A phenylalanine on a helix, surrounded by leucines and charged side chains, marks the binding site on this target, a bacterial HEAT repeat domain-containing protein. The binder is a helical miniprotein of 68 residues. All structures and binding effects here are computational predictions, with no experimental measurements behind them.

Target: MPYRHTAKTEAERRLAFFEALHKEDLHQLADRLLGDEPEAIELCVAFIEADTRGNWHGRARAMMARRLKHCTLSTQQQTRLITAILGRFVSGNFAEQFKDQIRLVLHLHAAQVFAVARNCLAHPLDYPQAHVRRYAAWILAHAQQKPAQD

Starting binder: MRSFTEFLYDMADYLAERGVRRQAVRQAPFAMSDFRRKLRESGLSEEEIEREVEEEARRLMERAVRAA

Predicted structure:
Amino acid sequence: MPYRHTAKTEAERRLAFFEALHKEDLHQLADRLLGDEPEAIELCVAFIEADTRGNWHGRARAMMARRLKHCTLSTQQQTRLITAILGRFVSGNFAEQFKDQIRLVLHLHAAQVFAVARNCLAHPLDYPQAHVRRYAAWILAHAQQKPAQD
Amino acid sequence: MRSFTEFLYDMADYLAERGVRRQAVRQAPFAMSDFRRKLRESGLSEEEIEREVEEEARRLMERAVRAA
């Protein structure tokens, strides 16, 4: 059988797809979230999971995170977002524009986000990075500033 | 079974492997996504949409590879 570079995994193809995207592509994709388009929602969820480092990519994730709060997300999509974003949080692998991603997962499952934040502050030897602890404190202060209005 | 987004990743990889210009590789998946959306808005069944999308993608990829 002739050999091709089709030996790439689906994960590798997905990563390459997102790494190649430019500002205009990402802006157009994020704008489709305003219409609750199922295909666009899945692409934006996958883009957030891929966490690519291209120009404007961090800003695109922030914009997508803000808009995904108003989209119809499946349980699987919600779980994927929570896993990816909280994983970045606890590992300290995030940049300045990360707060909108945290706000998204607070919207999806606030109790889990608070539990993770408390755990980071309770175990400083396991979470030695100062910016992780600062974000954990910010998360917990967010809970005190948003009392139930329902 | 391959989802539509997996299909888009595969299409982009296929076009890149064939030497298609990078801008065209980036734009083809979004053209296909827009095509699929328009079919859904026209009221076609999921089976009809899949058939039409597969046929349109084949035409698009053939044109793109020929132009490379």

The phenylalanine is target Phe17, which meets binder Tyr9 and Ala12 from helix 1 and Pro29 from helix 2. Each step substitutes binder residues in the working design, the best so far, and is judged against it.

## Step 1: R26Y

Problem: What follows when R26Y puts an aromatic ring in helix 2?

Solution: The predicted effect is strongly negative. Binder Arg26 lies against target His22 and forms a salt bridge with target Asp25. Tyrosine cannot keep that charge pairing, which may be why the variant has no reliable pose.

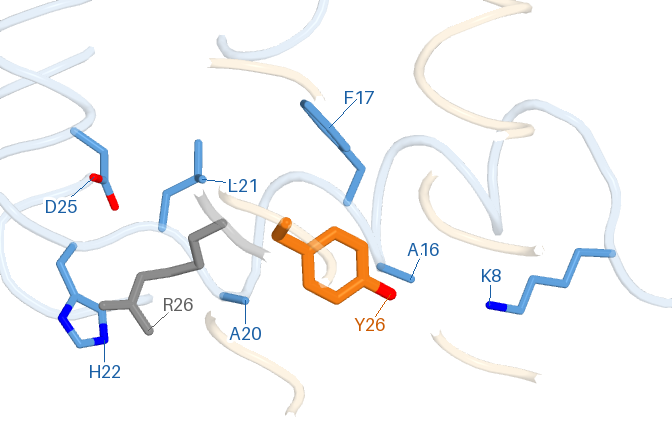
R26Y near target His22 and Asp25, with the old side chain gray, the new one orange and target residues blue. Dashes in these pictures mark polar contacts in a single prediction; some don't hold up in repeat predictions, and the text doesn't count them.

## Step 2: R40N

Problem: How does R40N, a shorter and neutral side chain in helix 2, fare?

Solution: Predicted affinity is lower. Binder Arg40 forms a salt bridge with target Glu39, whereas asparagine finds no lasting partner. Binder Arg26 gains a hydrogen bond to target His22, apparently too little to compensate.

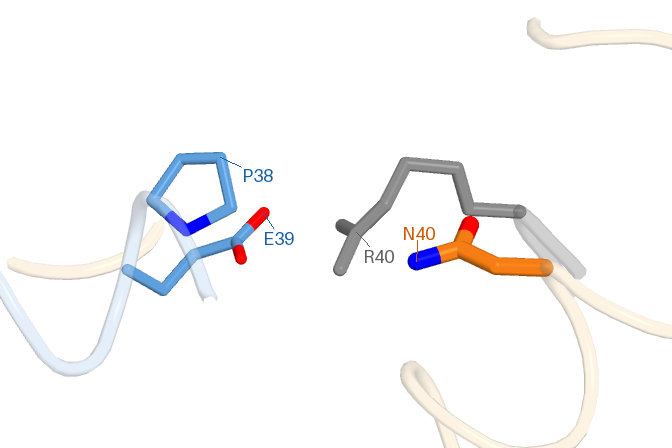
R40N beside target Pro38 and Glu39.

## Step 3: A64L

Problem: Does A64L, in helix 3, make a difference?

Solution: Predicted binding is improved, and A64L enters the working design. Neither side chain holds a contact with the target. The hydrogen bond from binder Arg26 to target His22 appears again, but it also accompanied the loss in step 2, so the contacts leave this gain unexplained.

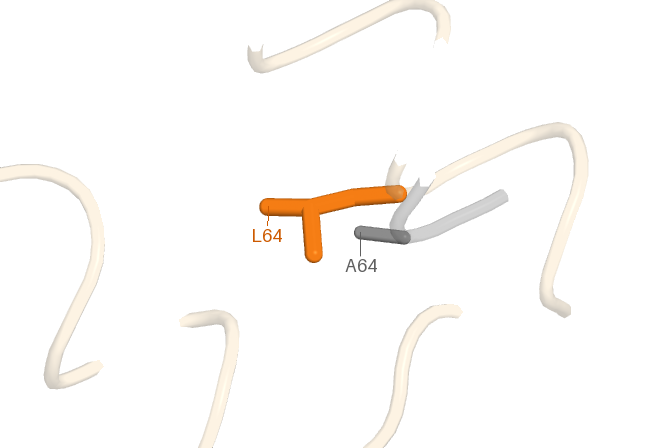
A64L, with no target residue near enough to draw.

## Step 4: F30Q+S33A

Problem: What does F30Q+S33A do in the middle of helix 2?

Solution: The modelled interface deteriorates sharply, leaving no dependable pose. Binder Phe30 covers target Leu21, Asp25 and Leu29, while binder Ser33 hydrogen-bonds to target Arg32. The pair removes both a hydrophobic ring and a hydroxyl, and either loss could matter.

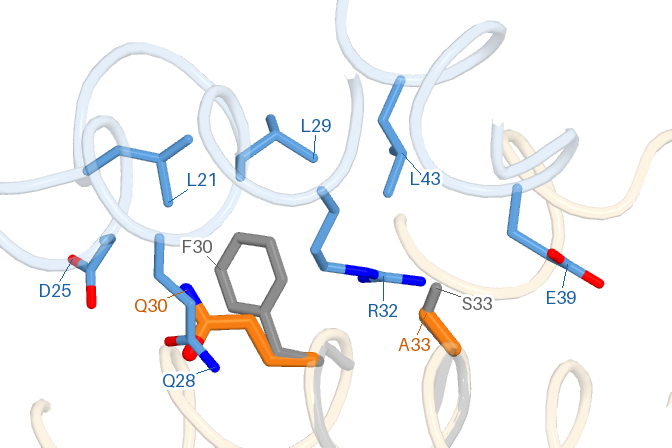
F30Q+S33A, overlaid on the earlier pose, near target Leu21, Leu29 and Arg32.

## Step 5: R58E

Problem: What comes of reversing a charge in helix 3 with R58E?

Solution: Predicted binding is essentially unchanged, and the working design keeps Arg58. Neither arginine nor glutamate engages the target here, so there is no interface pairing to disturb.

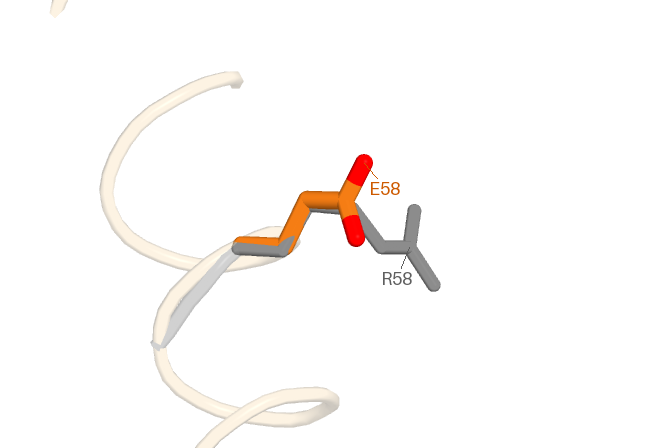
R58E, with no target residue within drawing range.

## Step 6: L8D+S33L

Problem: How does L8D+S33L, taking a leucine from helix 1 and adding one to helix 2, turn out?

Solution: The pair is computed to be highly unfavorable. Binder Leu8 rests on target Leu43, which aspartate hardly reaches. Binder Leu33 trades serine's hydrogen bond to target Arg32 for packing against Arg32 and Glu39. A charge beside a hydrophobic patch is a plausible cost, though this step cannot separate the substitutions.

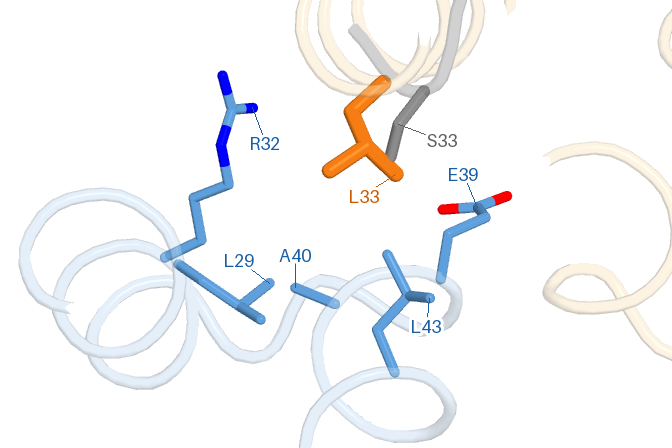
S33L among target Arg32, Glu39 and Leu43.

## Step 7: R26F+S33G

Problem: What is the effect of R26F+S33G, both in helix 2?

Solution: Predicted affinity is much lower. Binder Phe26 settles on target Phe17, Ala20 and Leu21, leaving His22 and Asp25 to binder Arg22. Binder Gly33 loses the hydrogen bond to target Arg32, and binder Phe30 slips off target Leu21. Lost polar bonds or glycine's weak helix propensity could be responsible.

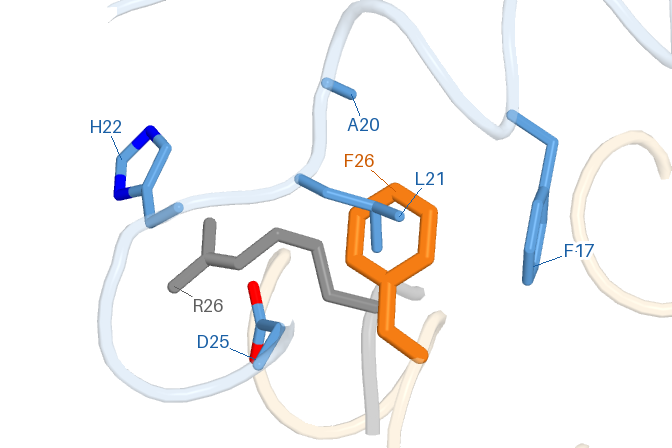
R26F near target Phe17, Ala20, Leu21 and Asp25.

## Step 8: E6K+L8G

Problem: How does helix 1 respond to E6K+L8G?

Solution: Predicted binding is greatly reduced, and the binder cannot be placed with confidence. Binder Glu6 sits near the like-charged target Glu10, so lysine might relieve repulsion. Glycine, however, removes the binder side chain covering target Leu43 and may loosen the helix. Neither effect is isolated.

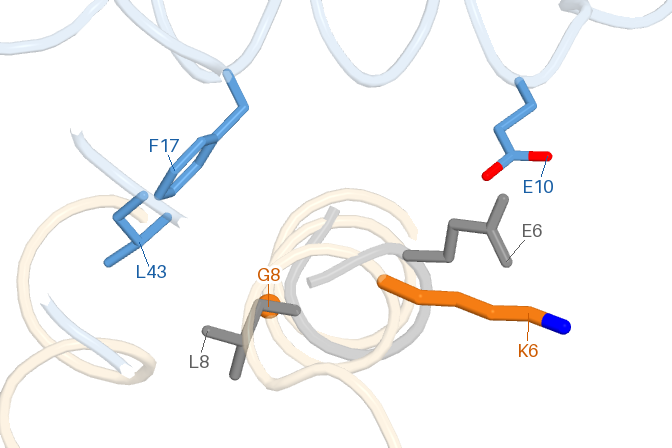
E6K+L8G with target Glu10, Phe17 and Leu43.

## Step 9: E17N

Problem: Does removing a charge from helix 1 with E17N matter?

Solution: The predicted effect is about neutral, and the substitution is not kept. Binder Glu17 only grazes target His5, and asparagine only grazes target Thr6, suggesting a peripheral position.

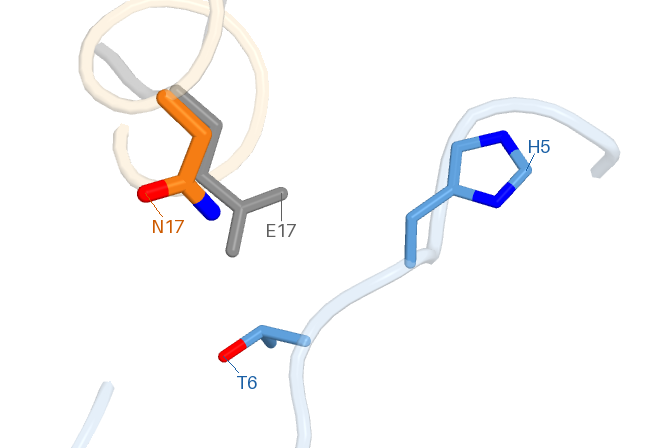
E17N near target His5 and Thr6.

## Step 10: R26L

Problem: What happens when R26L places an aliphatic side chain in helix 2?

Solution: The modelled interface deteriorates markedly. Binder Leu26 touches target Phe17 and Asp25 but lacks arginine's hydrogen bond to His22 and salt bridge to Asp25. Binder Arg22 takes over at target His22. Hydrophobic packing seems a poor replacement for polar bonds here.

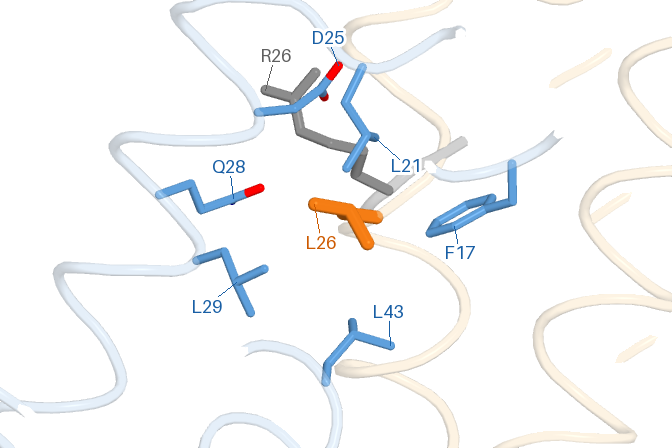
R26L, with the old binder overlaid on the new pose, near target Phe17, Leu21 and Asp25.

## Step 11: R36Q+M61A

Problem: How does R36Q+M61A, spanning helices 2 and 3, compare?

Solution: The predicted effect is negative. Binder Gln36 still lies against target Glu39 but lacks arginine's salt bridge, and binder Arg26 loses its hydrogen bond to target His22. Binder position 61 has no stable target contact either way. The missing charge is a likely cause, although M61A could affect the fold.

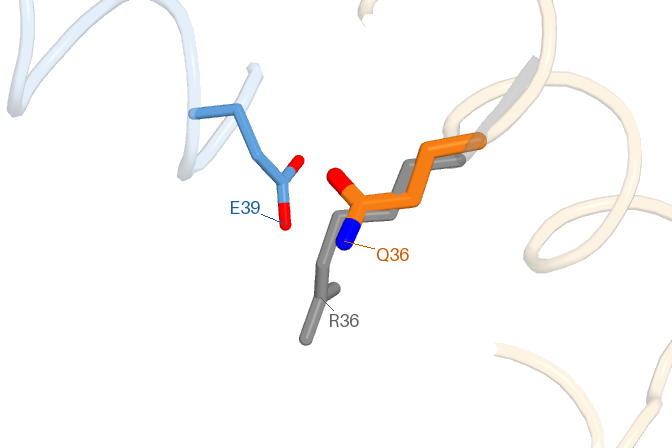
R36Q beside target Glu39.

## Step 12: R40E

Problem: What does a charge reversal in helix 2, R40E, bring?

Solution: Predicted affinity falls steeply, and no trustworthy pose remains. Binder Arg40 leans on target Pro38 and pairs with Glu39. Neutral asparagine costs something here and glutamate costs more, consistent with attraction turning into repulsion.

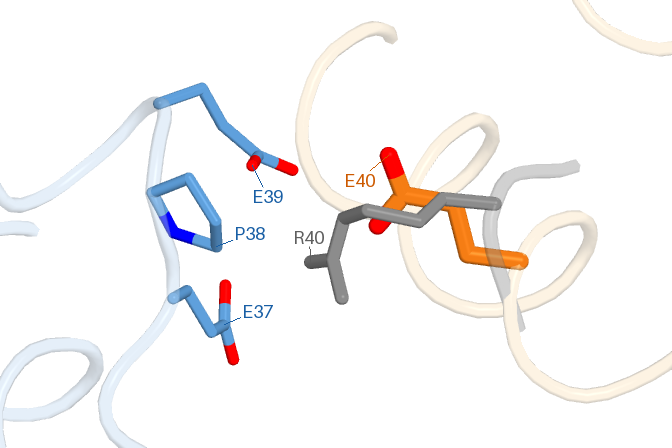
R40E facing target Glu37, Pro38 and Glu39.

## Step 13: Y9A+D13E

Problem: What results from Y9A+D13E, shrinking one helix 1 side chain and lengthening another?

Solution: Predicted binding is reduced. Binder Tyr9 spreads across target Arg13, Arg14, Phe17 and Phe18, while alanine keeps only Arg14 and Phe17. Binder Glu13 preserves aspartate's salt bridge to target Lys8. The missing ring is the likelier cause, though the substitutions come together.

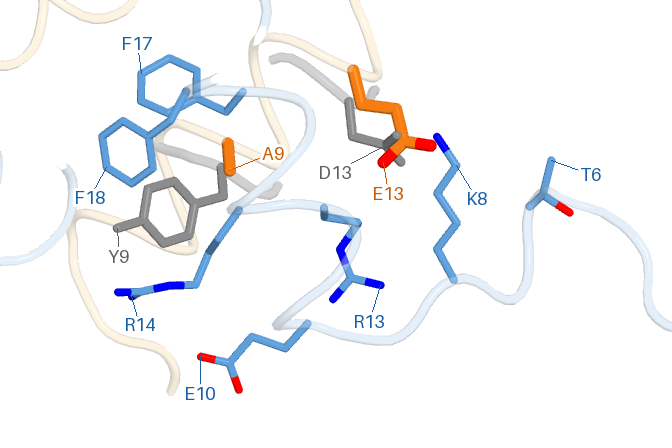
Y9A+D13E with target Lys8, Arg13, Arg14, Phe17 and Phe18.

## Step 14: P29H

Problem: What follows from replacing the proline in helix 2, P29H?

Solution: The substitution is computed to be very unfavorable, with the binder's placement left uncertain. Binder Pro29 sits against target Phe17. Histidine is larger and more polar, so it may fit that ring poorly or alter the local backbone.

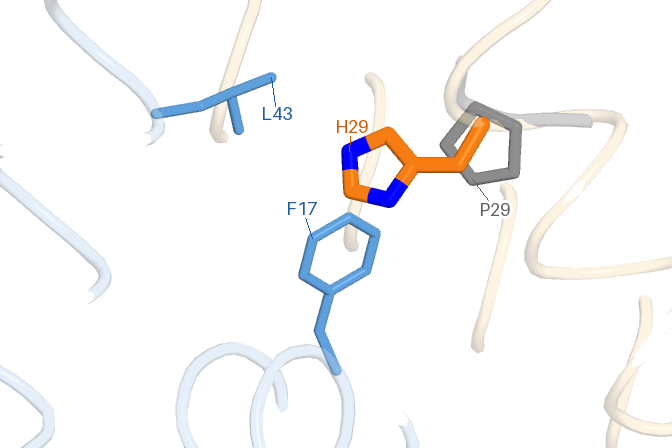
P29H, overlaid on the earlier pose, near target Phe17 and Leu43.

## Step 15: D10E+R26N

Problem: How does D10E+R26N, lengthening an acid in helix 1 and putting an amide in helix 2, fare?

Solution: Predicted affinity is much higher, and both substitutions join the working design. Binder Asn26 gives up target His22 but hydrogen-bonds to Asp25 and the Ala20 backbone while lying against Leu21. Binder Gln27 adds hydrogen bonds to target Asp25 and Gln28.

Binder Glu10 keeps the salt bridge to target Arg13 and, in this model, avoids aspartate's close approach to target Glu10. A compact amide may fit where tyrosine, phenylalanine and leucine do not, but neither substitution can be credited alone.

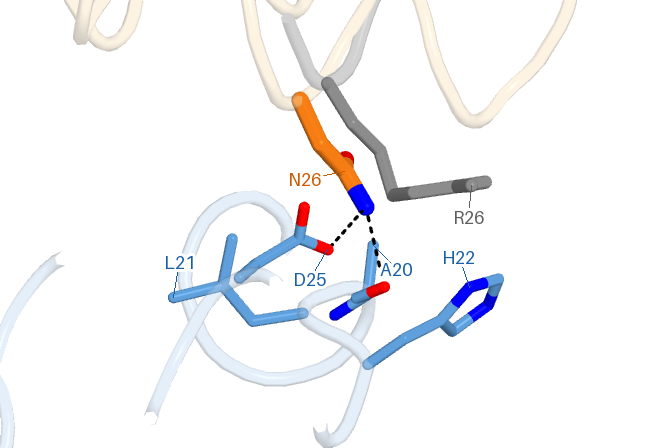
R26N beside target Ala20, Leu21, His22 and Asp25.

## Step 16: R37E

Problem: What does R37E, turning a helix 2 base into an acid, do?

Solution: The predicted effect is heavily negative. Binder Arg37 forms a salt bridge with target Glu37. The new glutamate instead lies near target Glu39, where repulsion is likely, and binder Arg40 loses its hold on target Pro38.

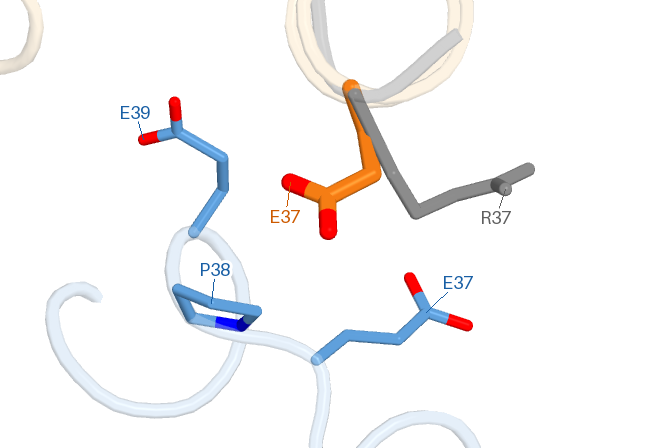
R37E facing target Glu37, Pro38 and Glu39.

## Step 17: S33L

Problem: How does S33L perform by itself in helix 2?

Solution: The modelled interface improves, and the working design takes up Leu33. It exchanges serine's hydrogen bond to target Arg32 for packing against Arg32, Glu39 and Leu43, probably covering more nonpolar surface. Binder Tyr9 now reaches target Leu43, and binder Asp34 pairs with target Arg32. This points to L8D as the cost in step 6, although the surrounding design has since changed.

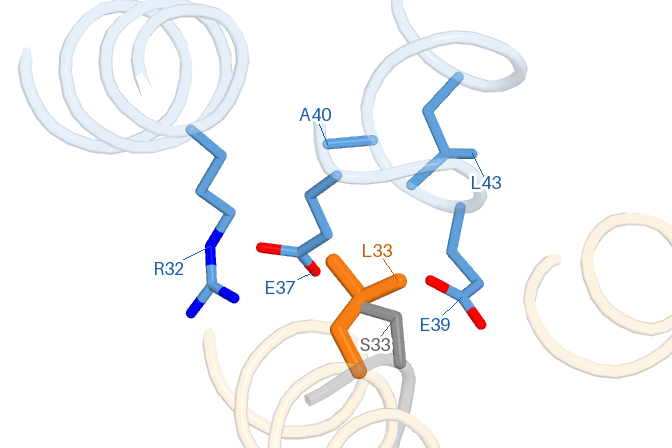
S33L with target Arg32, Glu39 and Leu43.

## Step 18: L33R

Problem: What happens when L33R puts a positive charge at that position?

Solution: Predicted binding is drastically reduced, and the pose becomes unreliable. Although target Glu39 offers a possible partner, binder Leu33 also touches target Arg32 and Leu43. Arginine would plausibly repel the former and suit the latter poorly.

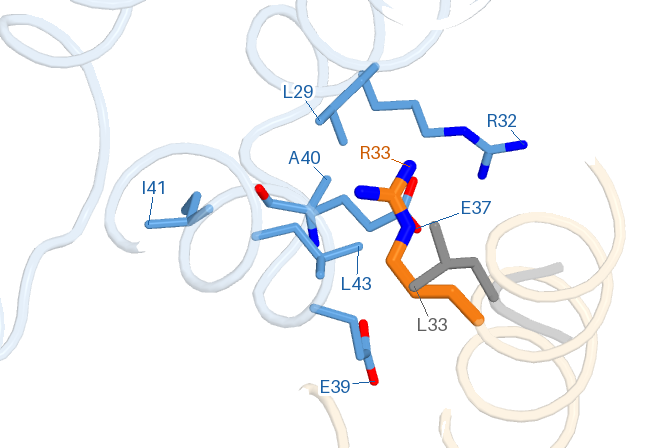
L33R, overlaid on the earlier pose, among target Arg32, Glu39 and Leu43.

## Step 19: D13E

Problem: What does D13E do by itself in helix 1?

Solution: Predicted affinity is about the same, so Asp13 stays in the binder. Aspartate pairs with target Lys8, glutamate pairs with target Arg13, and both lie against Arg13. Either acid appears to serve, which supports Y9A as the cost in step 13.

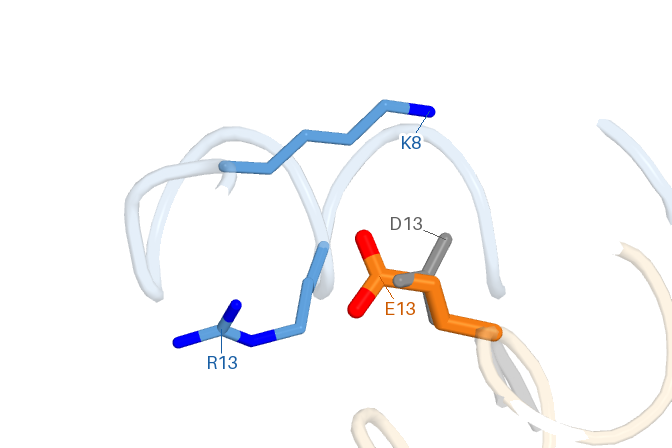
D13E with target Lys8 and Arg13.

## What this target wants

The best design carries D10E+R26N+S33L+A64L. Its interface is modelled with confidence, and its predicted binding is greatly improved over the start.

Final binder: MRSFTEFLYEMADYLAERGVRRQAVNQAPFAMLDFRRKLRESGLSEEEIEREVEEEARRLMERLVRAA

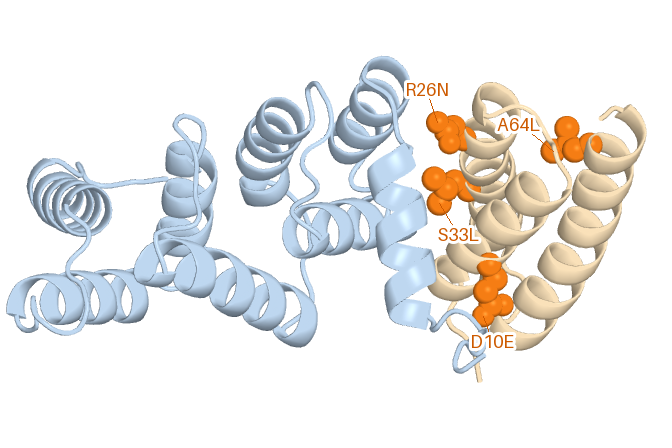
The final complex, with the target pale blue, the binder pale orange and side chains that differ from the start as orange spheres.

The predictions favor a hydrophobic center, with binder Tyr9 and Pro29 on target Phe17, binder Leu8 and Leu33 on target Leu43, and binder Phe30 on target Leu29. The evidence for binder Leu8, Tyr9 and Phe30 comes only from paired substitutions.

Around that center, they favor matched polar groups. Binder Asn26, introduced together with Glu10, hydrogen-bonds to target Asp25 and the Ala20 backbone. Binder Arg36, Arg37 and Arg40 face the acidic patch of target Glu37 and Glu39, and either acid at binder position 13 suits target Lys8 or Arg13. Binder Leu64 is favored for reasons the contacts do not show.

The predictions argue against aromatic or hydrophobic side chains at binder position 26, histidine at 29, arginine at 33, acids at 37 or 40, and stripping the nonpolar side chains from 8, 9 or 30.